# Side-chain swaps in a minibinder against a TetR family regulator

The target was a TetR family transcriptional regulator from Burkholderiaceae: MARWEADARRRLTEAALELFTRQGFAATTTAEIAAAAGLTQRTFFRYFKDKQEVLFGSATVFRERLEQCVVEAPTALSPISAARVALIALSREIEPGRDRLSSRERIIASSPELQEREAAKVRDLSSALSGALTRRGTACSDAELIAQTMLCLFGVAYRQWLKAASKQTLEALFAVNVDDLRQMLNEDVI

The starting binder had 65 residues: MSAISFEELFDNFNEFLRSFFFDFSGDDDRSSRRKAIRFILAFLEKKFGPDFLKKLKEFLNEDDD

In silico complex, binder last:
């Protein structure tokens, strides 16, 4: 196991987030990040091809994990229940990272270029969820509607979770949002 | 007057969530949550057409038991 590699990547990420917060994303160099982490710039480039990858380098792993959770959901579940179970599993996995993710969100909010890349990441997640539901046998148009609905509800929960001085977990906030949608649709108000 | 692409609409929704709903230090999360859900439904209507609500109700009620 490459425990020292996981440690180096973590230290570089922590140093980068601190510098991005303190002096801004654009003003921060990879040399500064490496020095702050007690590492070399060569070591930085072993883990990240550029400084944006500190914020986005895990996007592929995150997308693949979502796909895996949907595919691994019990085969008897309906498409919307499979999506729900997968997003609950994902919310539990990201719960320990709340402080880091809160810092990440503030940094992304400060830069239009980072915001556009975050939006592209979210679109990729929607496509991934829809594709995984289709692989489970859901018709494409249904899979797209379910994926968009569930990711929008998850996105609201995610932002509530990051901003709340909160005793509530991301999982709990997501569950409440799903329940509120169901209630609102059954009230005939919409 | 150009048509808004799906990607532009989705980006506008995410920016809305970042700027509008994330002052949740108040006491009533339910009201803010329902406002966000109404925005989601408007977004879904533009993407999927007006008949999406019927489909969505079917999906959500199918497994509530």
């Amino acid at each position: 196991m490459a425990r020292w590699e996981a440690d180096a990547r973590r230290r570089l990420t922590e140093a980068a987030l601190e510098l991005f917060t303190r002096q801004g994303f654009a003003a921060t160099t990879t040399a500064e990040i490496a020095a702050a982490a007690g590492l070399t710039q060569r070591t930085f480039f072993r883990y990240f091809k550029d400084k944006q990858e500190v914020l986005f380098g895990s996007a592929t792993v995150f997308r693949e994990r979502l796909e895996q959770c949907v595919v691994e959901a019990p085969t008897a579940l309906s498409p919307i229940s499979a999506a729900r179970v997968a997003l609950i599993a994902l919310s539990r996995e990201i719960e320990p990272g709340r402080d880091r993710l809160s810092s990440r969100e503030r940094i992304i909010a400060s830069s239009p270029e980072l915001q556009e890349r975050e939006a592209a990441k979210v679109r990729d997640l929607s496509s991934a969820l829809s594709g995984a539901l289709t692989r489970r046998g859901t018709a494409c148009s249904d899979a797209e509607l379910i994926a968009q609905t569930m990711l929008c509800l998850f996105g609201v929960a995610y932002r509530q979770w990051l901003k709340a001085a909160s005793k509530q977990t991301l999982e709990a906030l997501f569950a409440v949002n799903v329940d509120d949608l169901r209630q609102m649709l059954n009230e005939d108000v919409i | 007057m150009s048509a808004i692409s799906f990607e532009e609409l989705f980006d506008n929704f995410n920016e809305f969530l970042r700027s509008f709903f994330f002052d949740f230090s108040g006491d009533d999360d339910r009201s803010s949550r329902r406002k966000a859900i109404r925005f989601i439904l408007a977004f879904l209507e533009k993407k999927f057409g007006p008949d999406f609500l019927k489909k969505l109700k079917e999906f959500l009620n199918e497994d509530d038991d």

The site was a mostly helical surface. Binder helix 1 ran past the target's Arg123, Gln148, Cys152 and Val156. Helix 2 lay against the target's Leu153, Asp180, Leu181 and Met184, and helix 3 against its Ile80, Asp142, Thr149 and Leu185.

All structures and changes in binding here came from computation, with nothing measured. Each variant was built on and compared with the template, meaning the best design up to that point.

## Helix 1 and the faces of helices 2 and 3

The first swap, L9M, was predicted to be neutral. Neither Leu9 nor Met9 held a steady contact with the target. The binder's nearby Phe6, Glu7 and Phe10 lost some packing, at no apparent cost.

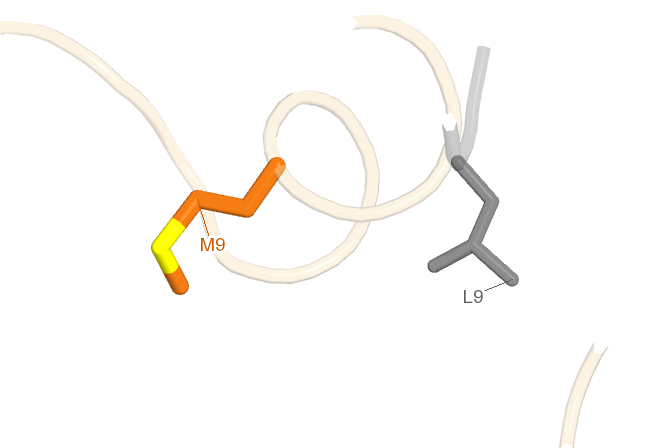
L9M, with the old binder laid onto the new pose, the old side chain gray and the new one orange; target residues, blue in the close-ups, are too distant to appear here. In every panel, a dashed line is a polar contact in that particular model; the text goes by what most predictions agree on, which may be fewer bonds.

With R33G, L56E and F59L together, computed binding went down sharply. The binder's Arg33 had packed against the target's Val176, Asn177 and Asp180 and formed a salt bridge with Asp180, whereas glycine only grazed the surface. Glu56 hydrogen-bonded to the target's Thr149 but brought a charge up against Leu145 and Leu185, and Leu59 lost the contact with Ile80. Any of these could have contributed.

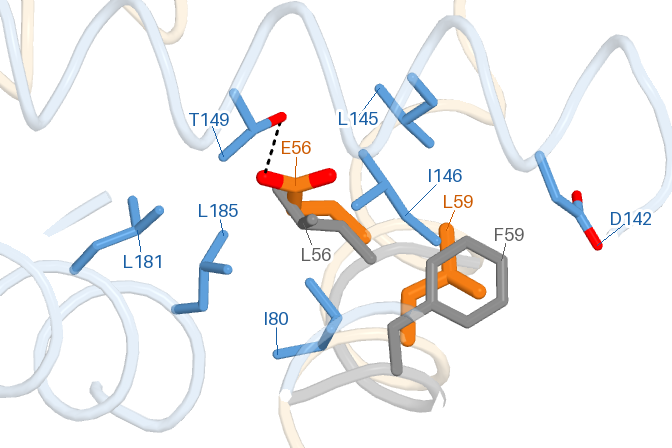
L56E and F59L with the target's Ile80, Asp142, Leu145, Ile146, Thr149 and Leu185.

The variant carrying F6G, K47Q and P50K was predicted to bind more tightly, and it became the template. Gly6 gave up the phenylalanine's packing against the target's Gln148, while Gln47 hydrogen-bonded to that residue where lysine had only rested against it. Position 50 had no steady contact before or after. The binder's Phe13 also gained contacts with the target's Arg123, Ser126 and Gln148, suggesting that helix 1 had resettled. No swap could be credited individually.

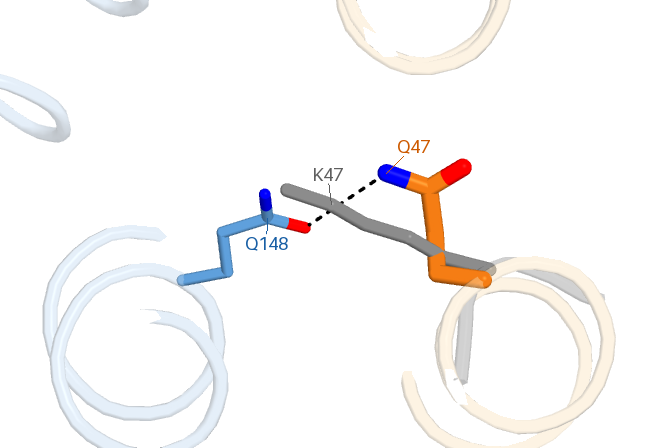
K47Q beside the target's Gln148.

R33H on its own was predicted to be strongly deleterious. Histidine touched the target's Gln160 and hydrogen-bonded to Asn177, but the salt bridge to Asp180 and the packing against Val176 were gone. Being shorter and mostly uncharged, it probably could not replace arginine's combination of reach and positive charge.

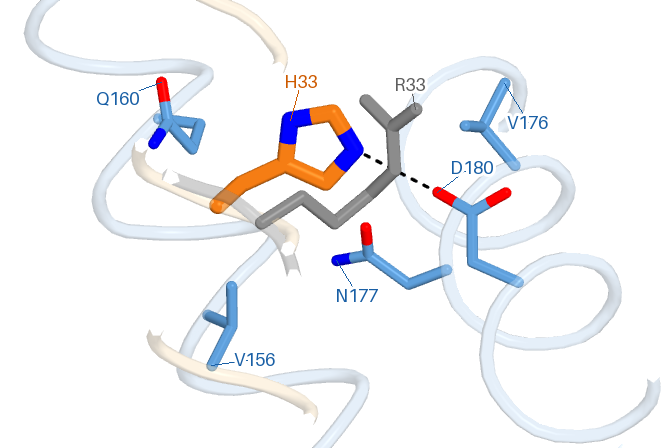
R33H among the target's Val156, Gln160, Val176, Asn177 and Asp180.

L56D was predicted to bind far more weakly. The binder's Leu56 had nestled against the target's Thr149 and Leu185. The variant could not be placed on the target with confidence, so its contacts were unknown. A likely reason was the cost of stripping water from a carboxylate in a largely nonpolar spot, which would also fit the earlier variant containing Glu56.

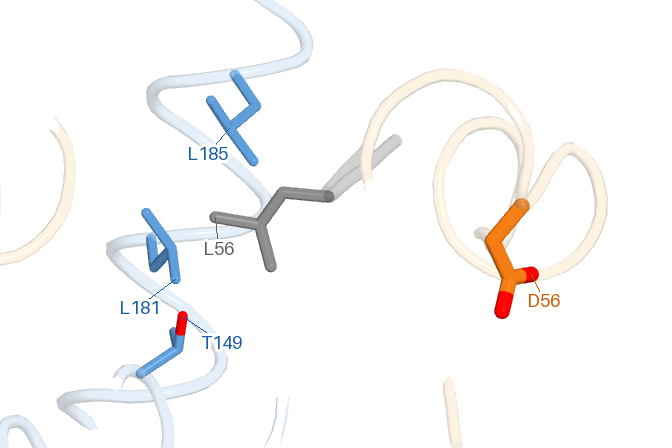
L56D laid onto the template's pose, with the target's Thr149, Leu181 and Leu185.

## The target's 176–190 stretch and its surroundings

The modelled interface deteriorated badly under R18L, F24Q and L41Y. Leu18 packed against the target's Gln115, Glu116 and Ala119 but gave up arginine's salt bridge to Glu116. Gln24 lost the hold that phenylalanine had on the target's Val156, Arg159 and Gln160, and the neighboring binder loop lost backbone hydrogen bonds. Tyr41 kept the target's Leu181 and traded Ile190 for Leu185. The cost could not be divided among the swaps.

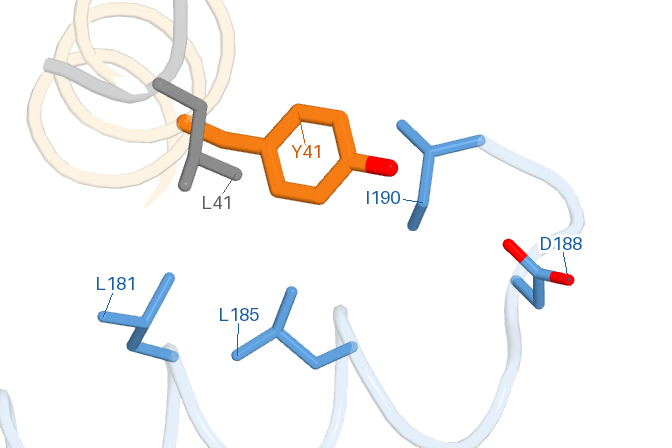
L41Y near the target's Leu181, Leu185, Asp188 and Ile190.

D64A left computed binding about where it was. Asp64, near the binder's C-terminus, had no lasting contact, and alanine merely brushed the target's Arg182. The position seemed too peripheral for its charge to matter.

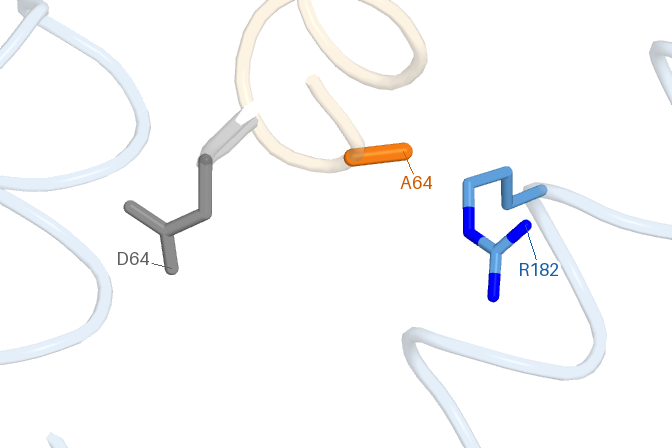
D64A near the target's Arg182, with the old binder laid onto the new pose.

Combining R33Y, I37V and K55L gave a variant predicted to bind worse. Tyr33 lay against the target's Val156 and Gln160, away from Asp180, and Leu55 touched the target's Asp142 without lysine's salt bridge. Val37 retained isoleucine's partners and added Leu153 and Asn177. The binder's Arg30 picked up a salt bridge to Asp180, evidently not enough to compensate. The result agreed with R33H, although the other swaps may have shared the cost.

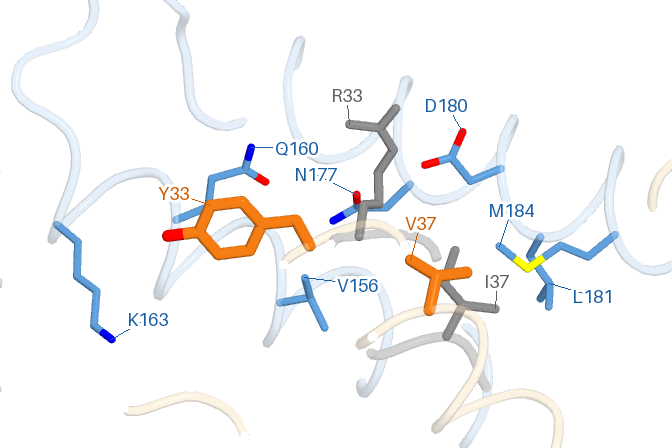
I37V and R33Y with the target's Val156, Gln160, Asn177, Asp180, Leu181 and Met184.

## Around the target's Cys152 and Gln115

F20L was predicted to be beneficial and was carried into the template. Phe20 had touched the target's Val156, and leucine reached Cys152 as well. Elsewhere, the binder's Asn14 gained packing against the target's Ala120 and Arg18 hydrogen-bonded to Gln115, while Phe24 left Val156, Arg159 and Gln160. The smaller, branched side chain may have let helix 1 seat more snugly.

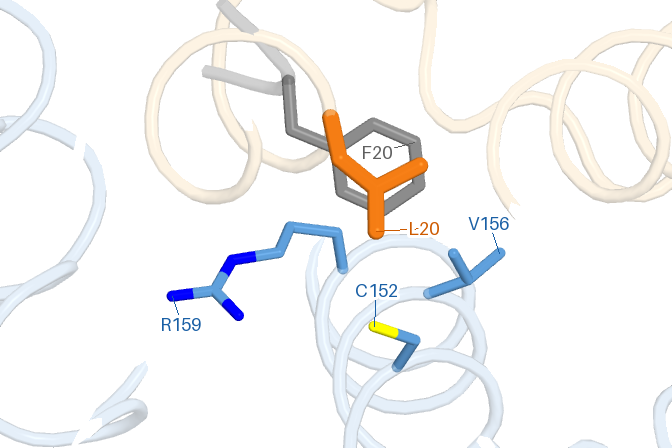
F20L with the target's Cys152, Val156 and Arg159.

Computed binding went down with F22A. In this template, the binder's Phe22 packed against the target's Ile108, Ala109, Gln115 and Glu118, and alanine held none of them. The Leu20 contact with the target's Cys152 also disappeared. The ring probably anchored this end of helix 1 by covering surface that a methyl group could not reach.

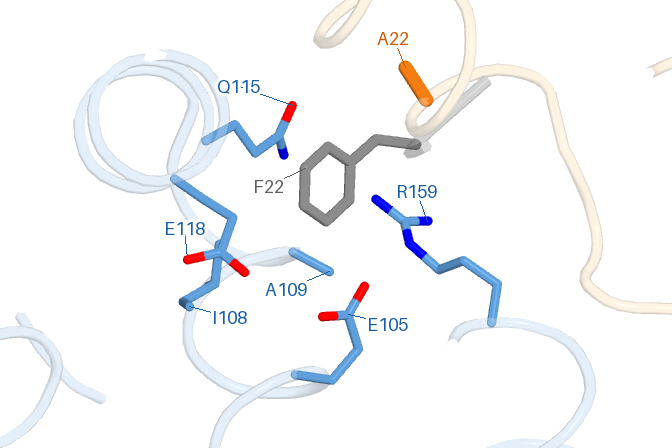
F22A with the target's Ile108, Ala109, Gln115 and Glu118.

Together, F10Y, F16I and L41I were predicted to be deleterious. Tyr10 hydrogen-bonded to the target's Glu116 and Arg123, where phenylalanine had made no steady contact. Ile16 still touched the target's Cys152, and Ile41 added Leu185 to Leu181. These contacts did not explain the decline, though the binder's Asn14, Leu17 and Arg18 all lost packing, hinting at a disturbed helix 1.

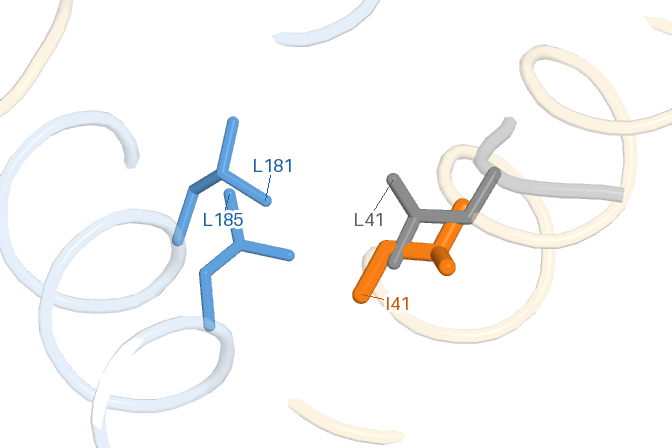
L41I against the target's Leu181 and Leu185.

When F10Y and L41I were joined by F43Y instead, the variant was predicted to bind about as well as the template. Tyr10 rested on the target's Arg123, Ile41 reached Leu181, Met184 and Leu185, and position 43 skimmed Gln148 with either ring. This cast suspicion on F16I in the previous variant, perhaps because β-branched isoleucine fitted that helical position poorly, but that swap was never tested alone.

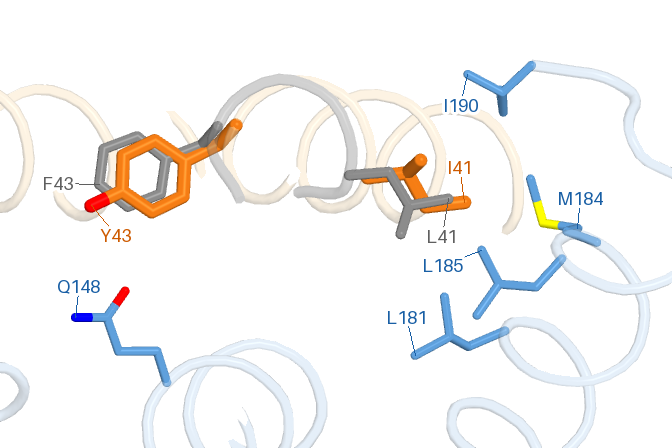
L41I and F43Y with the target's Gln148, Leu181, Met184, Leu185 and Ile190.

## The target's 142–159 helix

K55R made no appreciable difference to computed binding. Arginine preserved lysine's salt bridge with the target's Asp142 and added packing against Leu145, while the binder's Phe52 lost its contact with that leucine. Either positive side chain appeared to serve.

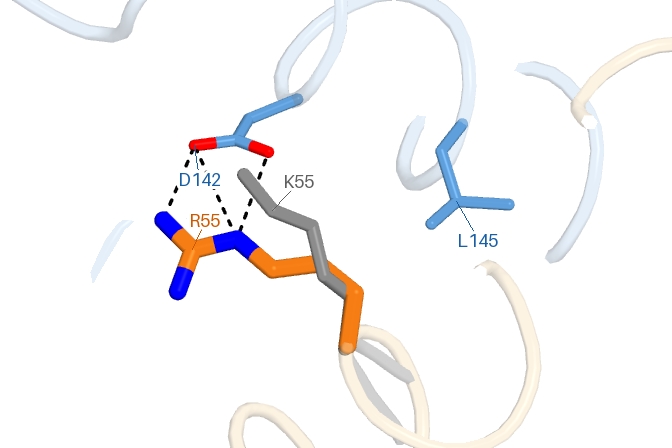
K55R beside the target's Asp142 and Leu145.

A variant with F43V, F59W and D63S was predicted to bind more weakly. Val43 and Ser63 lost what had been only glancing contacts with the target's Gln148 and Ser81, respectively. Trp59 kept the target's Ile80, Asp142 and Ile146 and added Leu145. The bulkier ring might have strained the fit, or valine might have weakened helix 2, but the contacts did not settle it.

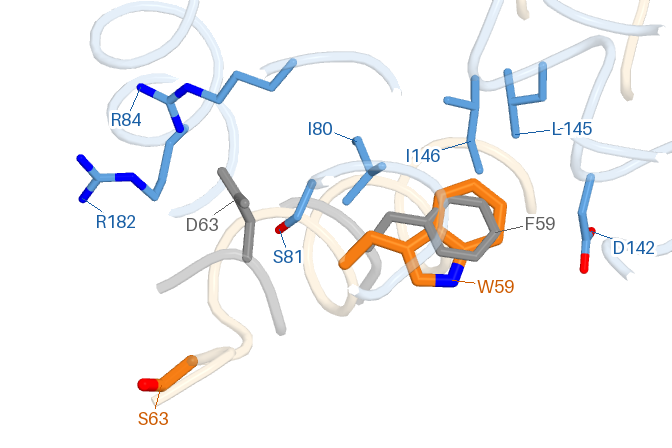
F59W and D63S with the target's Ile80, Ser81, Asp142, Leu145 and Ile146.

F21L, I40Y and F48I in combination sent computed binding down steeply. Leu21 kept the target's Val122 and Gly155, but exchanged packing against Arg159 for a backbone hydrogen bond. Tyr40 extended beyond the target's Cys152 to Gln148 and hydrogen-bonded to Thr149. Ile48 lost all of phenylalanine's packing against the target's Glu144, Leu145 and Gln148. Lost aromatic coverage and crowding at position 40 were both plausible causes.

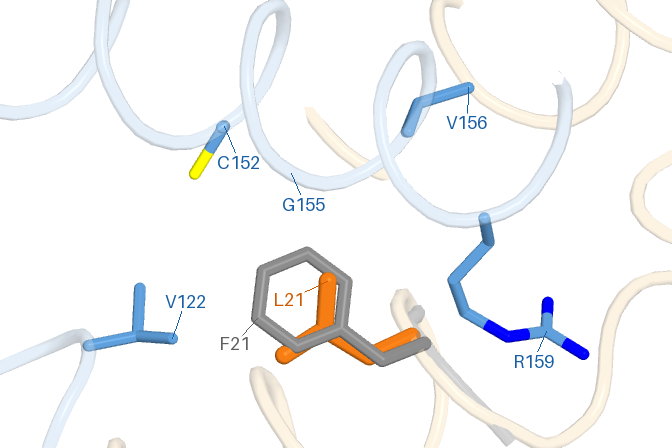
F21L with the target's Val122, Cys152, Gly155, Val156 and Arg159.

Tested alone, F43Y was predicted to be neutral. Both rings made only faint contact with the target's Gln148, so the hydroxyl apparently found nothing useful to do. That made it less likely that Tyr43 had been masking a cost of F10Y and L41I earlier.

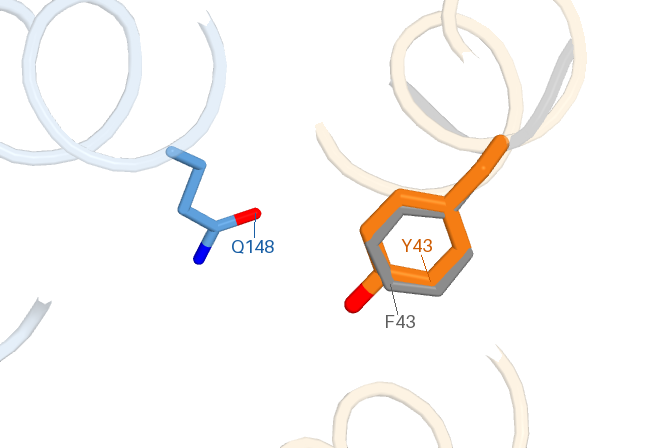
F43Y near the target's Gln148.

With D28S, K55R and F59I, predicted binding was essentially unchanged. Ser28 in the binder's loop kept the target's Gln160 and lost Leu173, and Arg55 again paired with Asp142. Ile59 let go of the target's Asp142 but retained Ile80 and Ile146, suggesting that an aromatic ring was not essential there.

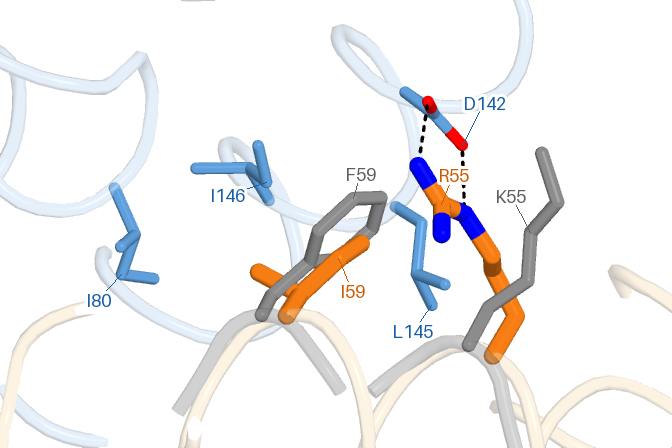
F59I and K55R with the target's Ile80, Asp142, Leu145 and Ile146.

## What this target wants from a binder

The best design overall carried F6G, F20L, K47Q and P50K. It had a confidently modelled interface and was predicted to bind far better than the starting binder.

Its sequence was: MSAISGEELFDNFNEFLRSLFFDFSGDDDRSSRRKAIRFILAFLEKQFGKDFLKKLKEFLNEDDD

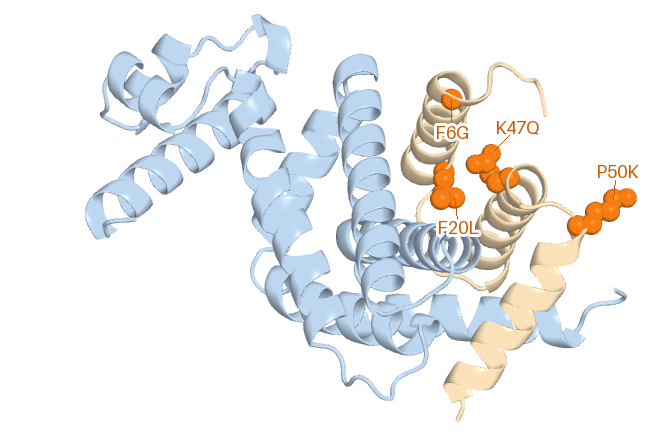
The final complex, with the target pale blue, the binder pale orange and the side chains that differ from the start as orange spheres.

The predictions favored a broad nonpolar face supported by well-placed positive charges. Single swaps gave the firmest guidance: arginine at binder position 33 for the target's Asp180, leucine at 56 against Thr149 and Leu185, a large hydrophobic group such as phenylalanine at 22 near Ile108, and leucine over phenylalanine at 20 against Cys152 and Val156.

Less directly, they favored keeping the binder's Phe16, Phe21, Ile40 and Phe48, each changed only in combinations predicted to bind worse. Leucine or isoleucine seemed acceptable at binder position 41, phenylalanine or isoleucine at 59, and lysine or arginine at 55 opposite the target's Asp142. The swaps at 6, 47 and 50 were supported only as a set, and the Gln47 hydrogen bond did not persist in the final model.

The changes to avoid, on these predictions, were an acid at binder position 56, loss of the arginine at 33, and trimming Phe22 to alanine. Mild swaps at the peripheral positions 9, 43 and 64 offered little, and new hydrogen bonds were no guarantee of tighter computed binding when existing packing or salt bridges were lost.